Engineer: The target is an LTXXQ motif family protein from Piscirickettsiaceae, and the sequence I have may be one domain of it. The binder is a 74-residue minibinder.
Target sequence: MNHQPLNSSSFFQSIPGLVIAGMLAFSAVQAQTPTQGVAQANGLCKNSYSLISYELRPRSMPRFIMALEGDLALSPEQRKQLKQVTDYVPKNVLPMRDEIKAFETKIVEDFVQNGQTPEQLASRLDELQAMKRRLAEEDIRVFNQIKDLLTPAQYQEAVKRAW
Starting binder: MTIEEQAKELLEYLEKYPGDTAVNYYAGIAKEKIEVIKKIKDPEEAQKELEELIEYVKEHVEEHLKEKEKKEKR

Folding the sequences together gives this model.
């Protein structure tokens, strides 16, 4: 265990070893909006697609509010609007996640199998960043739409129950 | 059928499609709503809520699977 610092910010991702994987997550979670790779058995995050960690917001807002429709006393019009927002996600947002996964997988193959350098991958990394930014914006817009269809009292109760 | 048996049937149906992102999305909705439905004291209200959930989830999952199959055959 000689010189932990060398990769801690990983740091470079040069993987200091298996025992260090937890430290990388440690640093990344506190300082940045890290992406997570494919989850290991050790409970790594499963939200590698998002710029905003799902551990900071543990519930999908459409799913959660649909579960609470009765407890929040949603009107028939609110329930209709909620279903419209909820059904938007698998048609318009989830395909973006699938595309990001495929794009990341190819980037990983290129540097793992083909030894590509940051310079060789630069434009694809920029595109990946833009894709993840757009997904985060969609996630926030969906959240805003659900907040806007609730009354302030309903929203306060939902946040109290969930977050 | 009991509410618990109907809920189990719905979840078993959804588990036939592991790895499908859209089916998993609706499965998450179903799982969370079922837990709330189990806490409803009025059995007629609980049954109504469950039937509405099943209809909603199955309709959207079946529509998704139909579109997916059509796309894959081309």
What does the site look like?

Analyst: It is mostly helical. Pro62, Arg63, Phe64, Met66, Ala67 and Glu69 form one stretch, and Lys83, Thr86, Asp87, Val89, Pro90, Lys91, Leu94, Arg97 and Asp98 another, with Ser60 in a loop. So greasy patches sit among charges of both signs. The binder's helix 2 covers much of this through Thr21, Tyr25, Tyr26, Ile29, Glu32, Lys33 and Val36, while helix 3 adds Glu49, Tyr56 and His60. Every structure and every outcome here is computed by a prediction model; no experiment has tested any of it.

Engineer: The first variant carries two helix 2 mutations, tyrosine 25 to lysine and glutamate 32 to aspartate. What do they replace?

Analyst: In the parent, Tyr25 lies against the target's Thr86, Val89, Pro90 and Leu94 and hydrogen-bonds to the backbone of Thr86. Glu32 forms salt bridges with Arg59 and Arg63. The variant is predicted to bind more weakly, so the parent stays. The model settles on no reliable pose, so new contacts can't be read. Lysine probably suits the greasy patch poorly because it is charged and has no ring, though the aspartate may contribute.

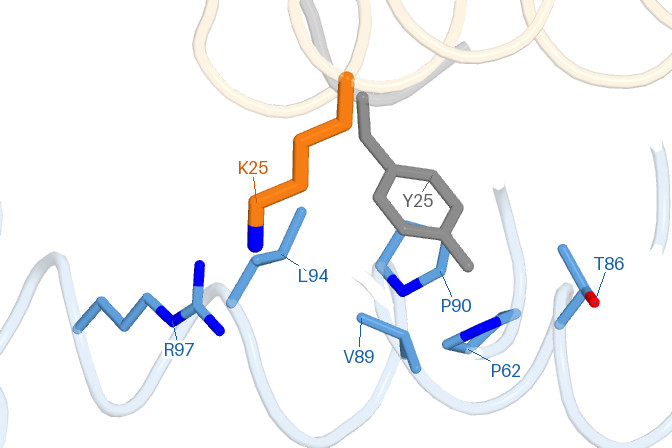
Tyrosine 25 to lysine, laid onto the earlier design's pose near target residues Thr86, Val89, Pro90 and Leu94, with the old side chain gray, the new one orange and the target's residues blue. Throughout, dashed lines are the polar contacts of just the one model drawn; only those that persist from model to model count as bonds in the text.

Engineer: Next, alanine 22 to glutamine with tyrosine 25 to alanine, both on helix 2.

Analyst: Ala22 only grazes the target's Pro90 and Leu94; Tyr25 makes the contacts just described. The calculation disfavors this pair, and the parent is kept. Again there is no dependable pose to inspect. Alanine is small and cannot fill the space of an aromatic ring, which may be the cause, but the two mutations are not separated.

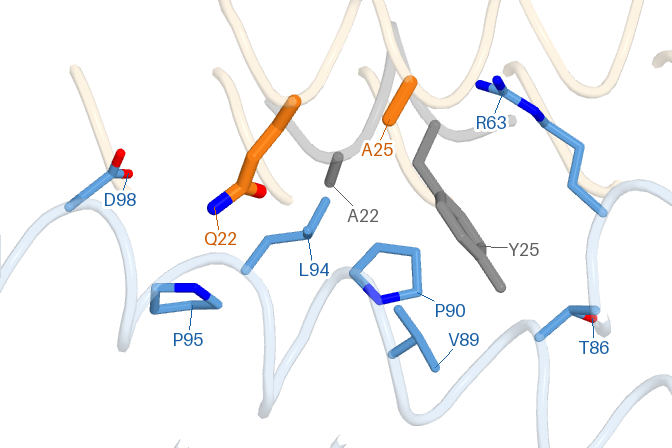
Tyrosine 25 to alanine and alanine 22 to glutamine, near target residues Thr86, Val89, Pro90 and Leu94.

Engineer: Then threonine 21 to serine, together with tyrosine 25 to tryptophan?

Analyst: Thr21, near the start of helix 2, rests on the target's Leu94 and hydrogen-bonds to Asp98. This variant is predicted to boost binding by a large margin and becomes the new parent. Ser21 keeps both of Thr21's contacts. Trp25 keeps all of Tyr25's and adds Pro62 and Arg63, even as Glu32 loses its salt bridge with Arg59 and Lys33 its packing on Ala67. The larger aromatic surface of tryptophan is the likelier source of the gain, though the serine arrived with it.

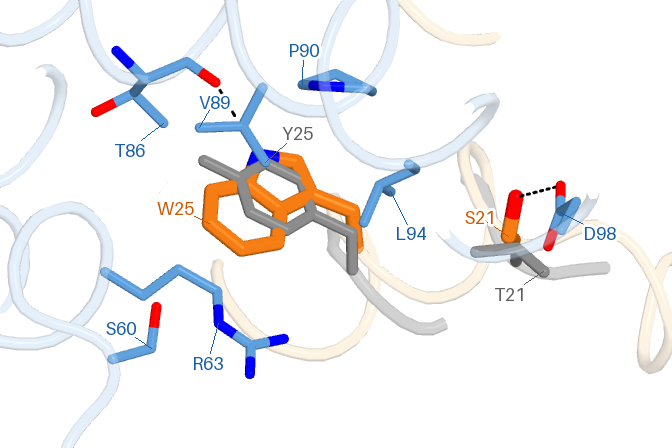
Tyrosine 25 to tryptophan and threonine 21 to serine, near target residues Arg63, Val89, Pro90, Leu94 and Asp98.

Engineer: On that parent, tryptophan 25 back to tyrosine, plus glutamate 63 to glutamine on helix 3?

Analyst: Trp25 has the broad contact just described, while Glu63 barely reaches the target's Lys91. Affinity is expected to fall sharply, and the parent holds. Tyr25 loses Pro62 and Arg63, while Gln63 touches Lys91 as lightly as before. Less aromatic surface at position 25 is the probable reason, since little changes at 63.

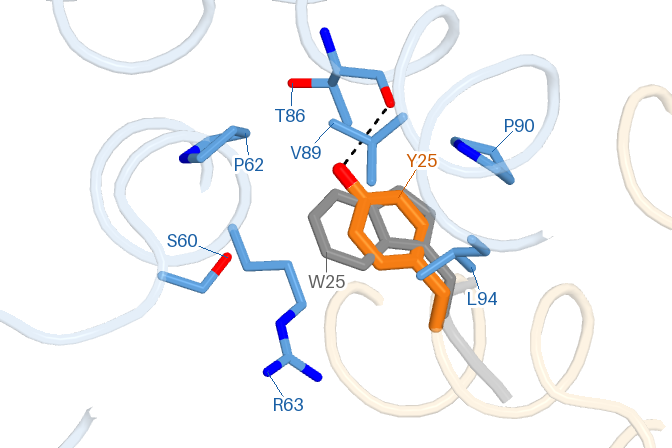
Tryptophan 25 to tyrosine, near target residues Pro62, Arg63, Val89, Pro90 and Leu94.

Engineer: What about tyrosine 26 to histidine with glutamate 32 to alanine?

Analyst: Tyr26, on helix 2, hydrogen-bonds to the target's Asp87 and lies on Pro90. Glu32 now only brushes Arg63, Phe64 and Ala67. The calculation strongly disfavors the double mutation, so the parent is unchanged. With no trustworthy pose, the cause stays open; the loss of Tyr26 is a reasonable suspect because it had the firmer contacts.

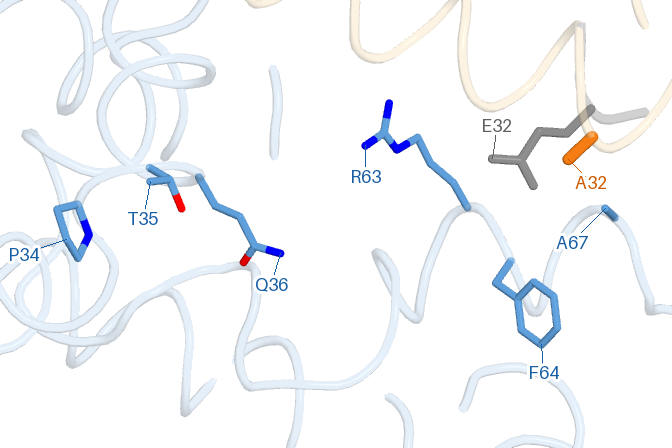
Glutamate 32 to alanine, near target residues Arg63, Phe64 and Ala67.

Engineer: Tyrosine 26 to histidine again, this time with tyrosine 56 to arginine on helix 3.

Analyst: Tyr56 packs against the target's Met66 and Asp87 and hydrogen-bonds to Asp87, the same acid that Tyr26 holds. Predicted binding is much weaker, and the parent remains. The pose shifts, His26 finds no steady contact and Arg56 pairs with Glu69 instead. Both tyrosine contacts with Asp87 are gone, which may explain the drop, but the pair cannot say which matters more.

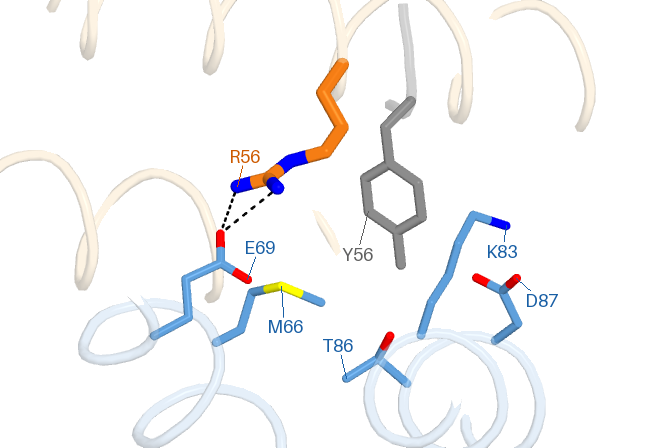
Tyrosine 56 to arginine, near target residues Met66, Glu69 and Asp87.

Engineer: And tyrosine 56 to arginine alone?

Analyst: This tests the loss of Tyr56's contacts with Met66 and Asp87 by itself. It too is predicted to diminish binding greatly, so the parent stands. Arg56 still packs on Met66 and forms a salt bridge with Glu69, but it leaves Asp87, the pose moves and Trp25 loses Thr86. The new salt bridge apparently does not make up for what the tyrosine gave.

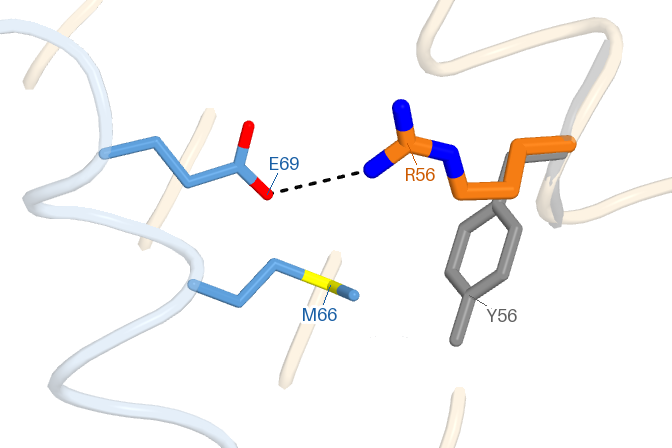
Tyrosine 56 to arginine, with the old binder laid onto the new pose, near target residues Met66 and Glu69.

Engineer: Now serine 21 to glycine.

Analyst: Ser21 packs on the target's Leu94 and hydrogen-bonds to Asp98. The prediction is essentially level, and the parent is retained. Gly21, having no side chain, drops the hydrogen bond and just grazes Leu94, and Trp25 loses its packing there too. Those contacts seem to carry little weight in the calculation.

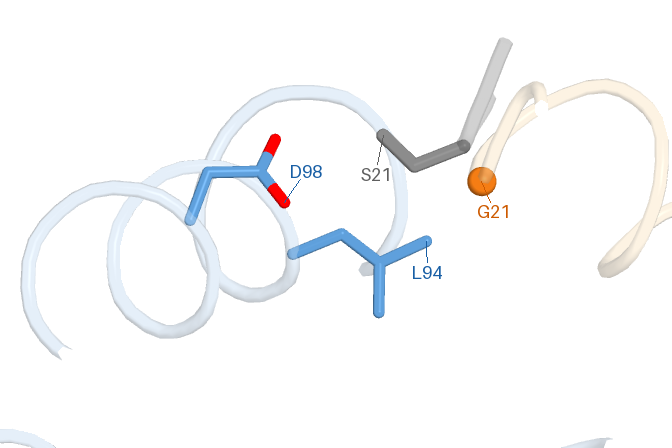
Serine 21 to glycine, near target residues Leu94 and Asp98.

Engineer: Tyrosine 56 to arginine comes back, paired with histidine 60 to lysine on helix 3.

Analyst: His60 packs on the target's Asp87 and hydrogen-bonds to it, beside Tyr56. This variant comes out about even with the parent, which is kept. Here Arg56 reaches Lys83, Thr86 and Asp87, forming a salt bridge with Asp87, and Lys60 forms another. Arginine 56 alone fared far worse, so Lys60 seems to help in that setting, plausibly because two positive charges now face Asp87.

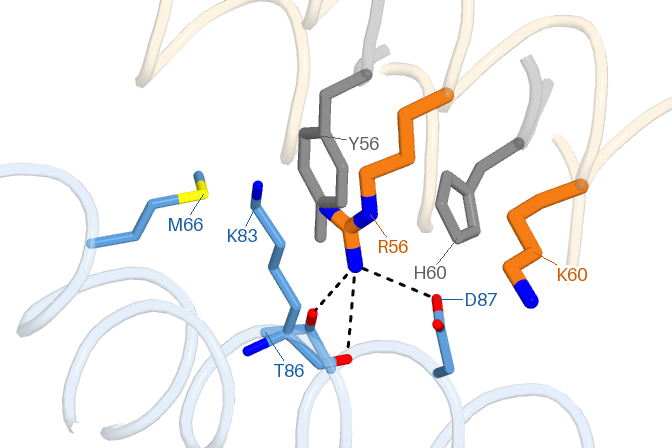
Tyrosine 56 to arginine and histidine 60 to lysine, near target residues Lys83, Thr86 and Asp87.

Engineer: Glutamate 32 to arginine?

Analyst: Glu32 sits mid-helix 2, lightly touching the target's Arg63, Phe64 and Ala67. The mutation is expected to enhance affinity, and Arg32 carries forward into a new parent. It packs on Arg63 although the two share a positive charge. The contacts don't account for the gain: like charges normally repel.

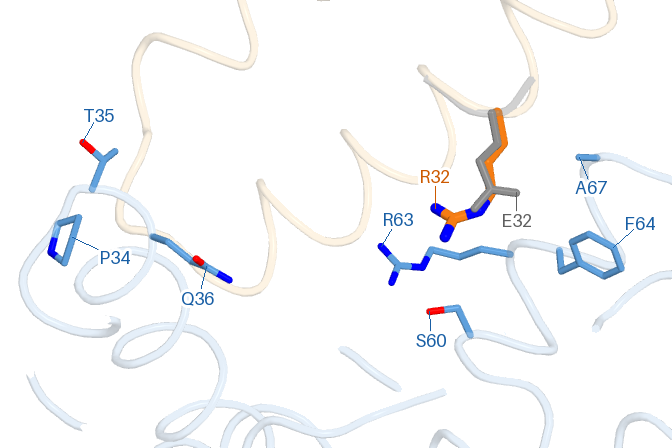
Glutamate 32 to arginine, near target residues Arg63, Phe64 and Ala67.

Engineer: With Arg32 in place, lysine 33 to phenylalanine and histidine 60 to lysine.

Analyst: Lys33, on helix 2, packs on the target's Met66, hydrogen-bonds to that residue's backbone and forms a salt bridge with Glu69. The pair is predicted to bind more weakly, leaving the parent as it was. Phe33 keeps only the Met66 packing, Lys60 gains a salt bridge with Asp87, and the pose shifts. Phenylalanine has no charge to offer Glu69, a likely part of the loss.

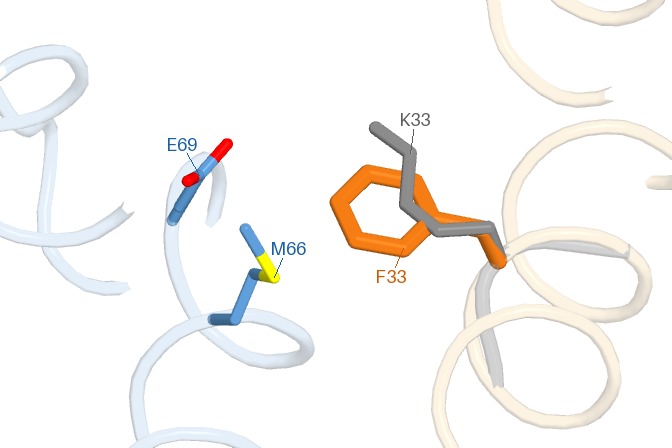
Lysine 33 to phenylalanine, with the old binder laid onto the new pose, near target residues Met66 and Glu69.

Engineer: Arginine 32 to tyrosine?

Analyst: Arg32 packs on the target's Arg63. Tyrosine in its place is disfavored by the calculation, so the parent keeps arginine. Yet Tyr32 packs on more of the target: Arg59, Arg63 and Phe64. Contact count therefore fails to explain the result, and I would not force a reason.

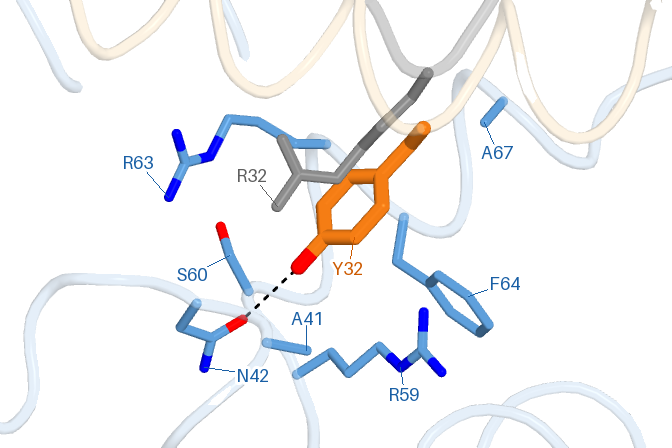
Arginine 32 to tyrosine, near target residues Arg59, Arg63 and Phe64.

Engineer: Two helix 3 mutations next: leucine 50 to isoleucine and histidine 60 to asparagine.

Analyst: Leu50 has no steady contact with the target, while His60 packs on Asp87 and hydrogen-bonds to it. Tighter binding is predicted, and both mutations pass into the new parent. Oddly, Ile50 still touches nothing and Asn60 barely meets Asp87. The contacts offer no explanation, and the credit can't be divided.

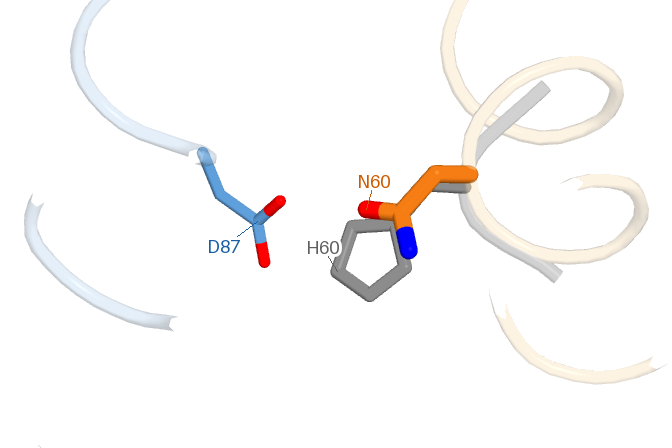
Histidine 60 to asparagine, near target residue Asp87.

Engineer: Tryptophan 25 to histidine?

Analyst: Trp25 packs on the target's Pro62, Arg63, Thr86, Val89, Pro90 and Leu94. Its side chain hydrogen-bonds to the backbone of Thr86, and its own backbone hydrogen-bonds to Arg63. Histidine is predicted to weaken binding severely, and the parent stays put. His25 keeps the Thr86 hydrogen bond but packs only on Arg63, Val89 and Pro90. Its ring is smaller and more polar, which probably costs it the greasy contact.

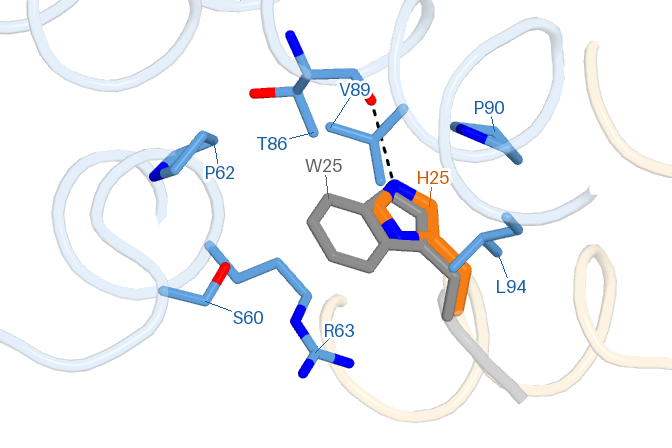
Tryptophan 25 to histidine, near target residues Pro62, Arg63, Val89, Pro90 and Leu94.

Engineer: Glutamate 51 to arginine, on helix 3.

Analyst: Glu51 has no steady contact with the target. The calculation sees no real difference, and the parent is retained. Arg51 makes no steady contact either, so even a reversed charge here appears to matter little.

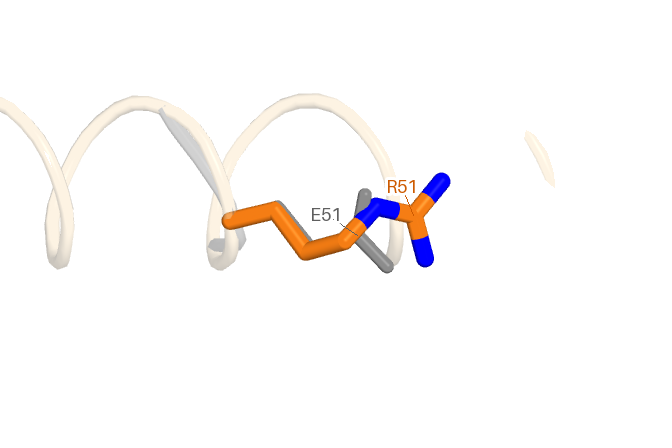
Glutamate 51 to arginine, with the old binder laid onto the new pose and no target residue close enough to be drawn.

Engineer: And tyrosine 26 to tryptophan with glutamate 63 to tyrosine?

Analyst: Tyr26 hydrogen-bonds to the target's Asp87 and packs on Pro90; Glu63 now forms a salt bridge with Lys91. The double mutation is predicted to reduce affinity drastically, and the parent survives. No reliable pose emerges. Trp26 keeps an aromatic ring but lacks tyrosine's hydroxyl, and Tyr63 gives up the negative charge facing Lys91; either could be to blame.

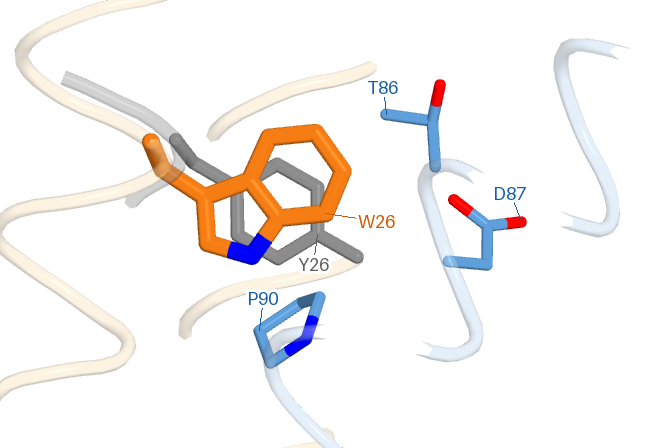
Tyrosine 26 to tryptophan, near target residues Thr86, Asp87 and Pro90.

Engineer: Which design finishes as the overall best?

Analyst: The one carrying Ser21, Trp25, Arg32, Ile50 and Asn60. It is predicted to bind far more tightly than the starting design, with a confident modelled interface.
Final binder: MTIEEQAKELLEYLEKYPGDSAVNWYAGIAKRKIEVIKKIKDPEEAQKEIEELIEYVKENVEEHLKEKEKKEKR

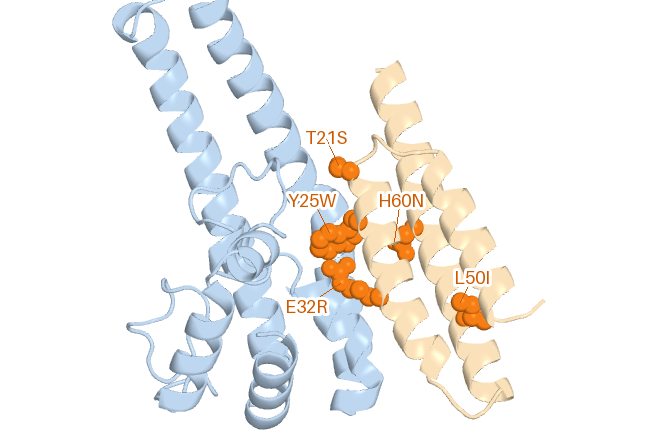
The whole final complex, with the target pale blue, the binder pale orange and the side chains that differ from the start shown as orange spheres.

Engineer: So what does this target want from a binder?

Analyst: The predictions favor a large aromatic at position 25, tryptophan above all, spread over Pro62, Val89, Pro90 and Leu94. Tyrosine, histidine, lysine and alanine all appear in disfavored variants there, though only histidine was tried alone against tryptophan. At 26, tyrosine looks worth keeping for Asp87 and Pro90, but its replacements always came with another mutation. Tyrosine also suits 56; arginine there is costly alone and breaks even only beside Lys60. Position 33 seems to want lysine, facing Glu69, with the caveat that phenylalanine was tested in a pair.

At 32, arginine is favored over glutamate and tyrosine for reasons the contacts don't reveal. Position 21 tolerates glycine, 51 tolerates a charge reversal, and asparagine at 60 is acceptable alongside Ile50. What to avoid, on these predictions, is shrinking or charging position 25, or trading away the tyrosines that hold Asp87 for a salt bridge elsewhere.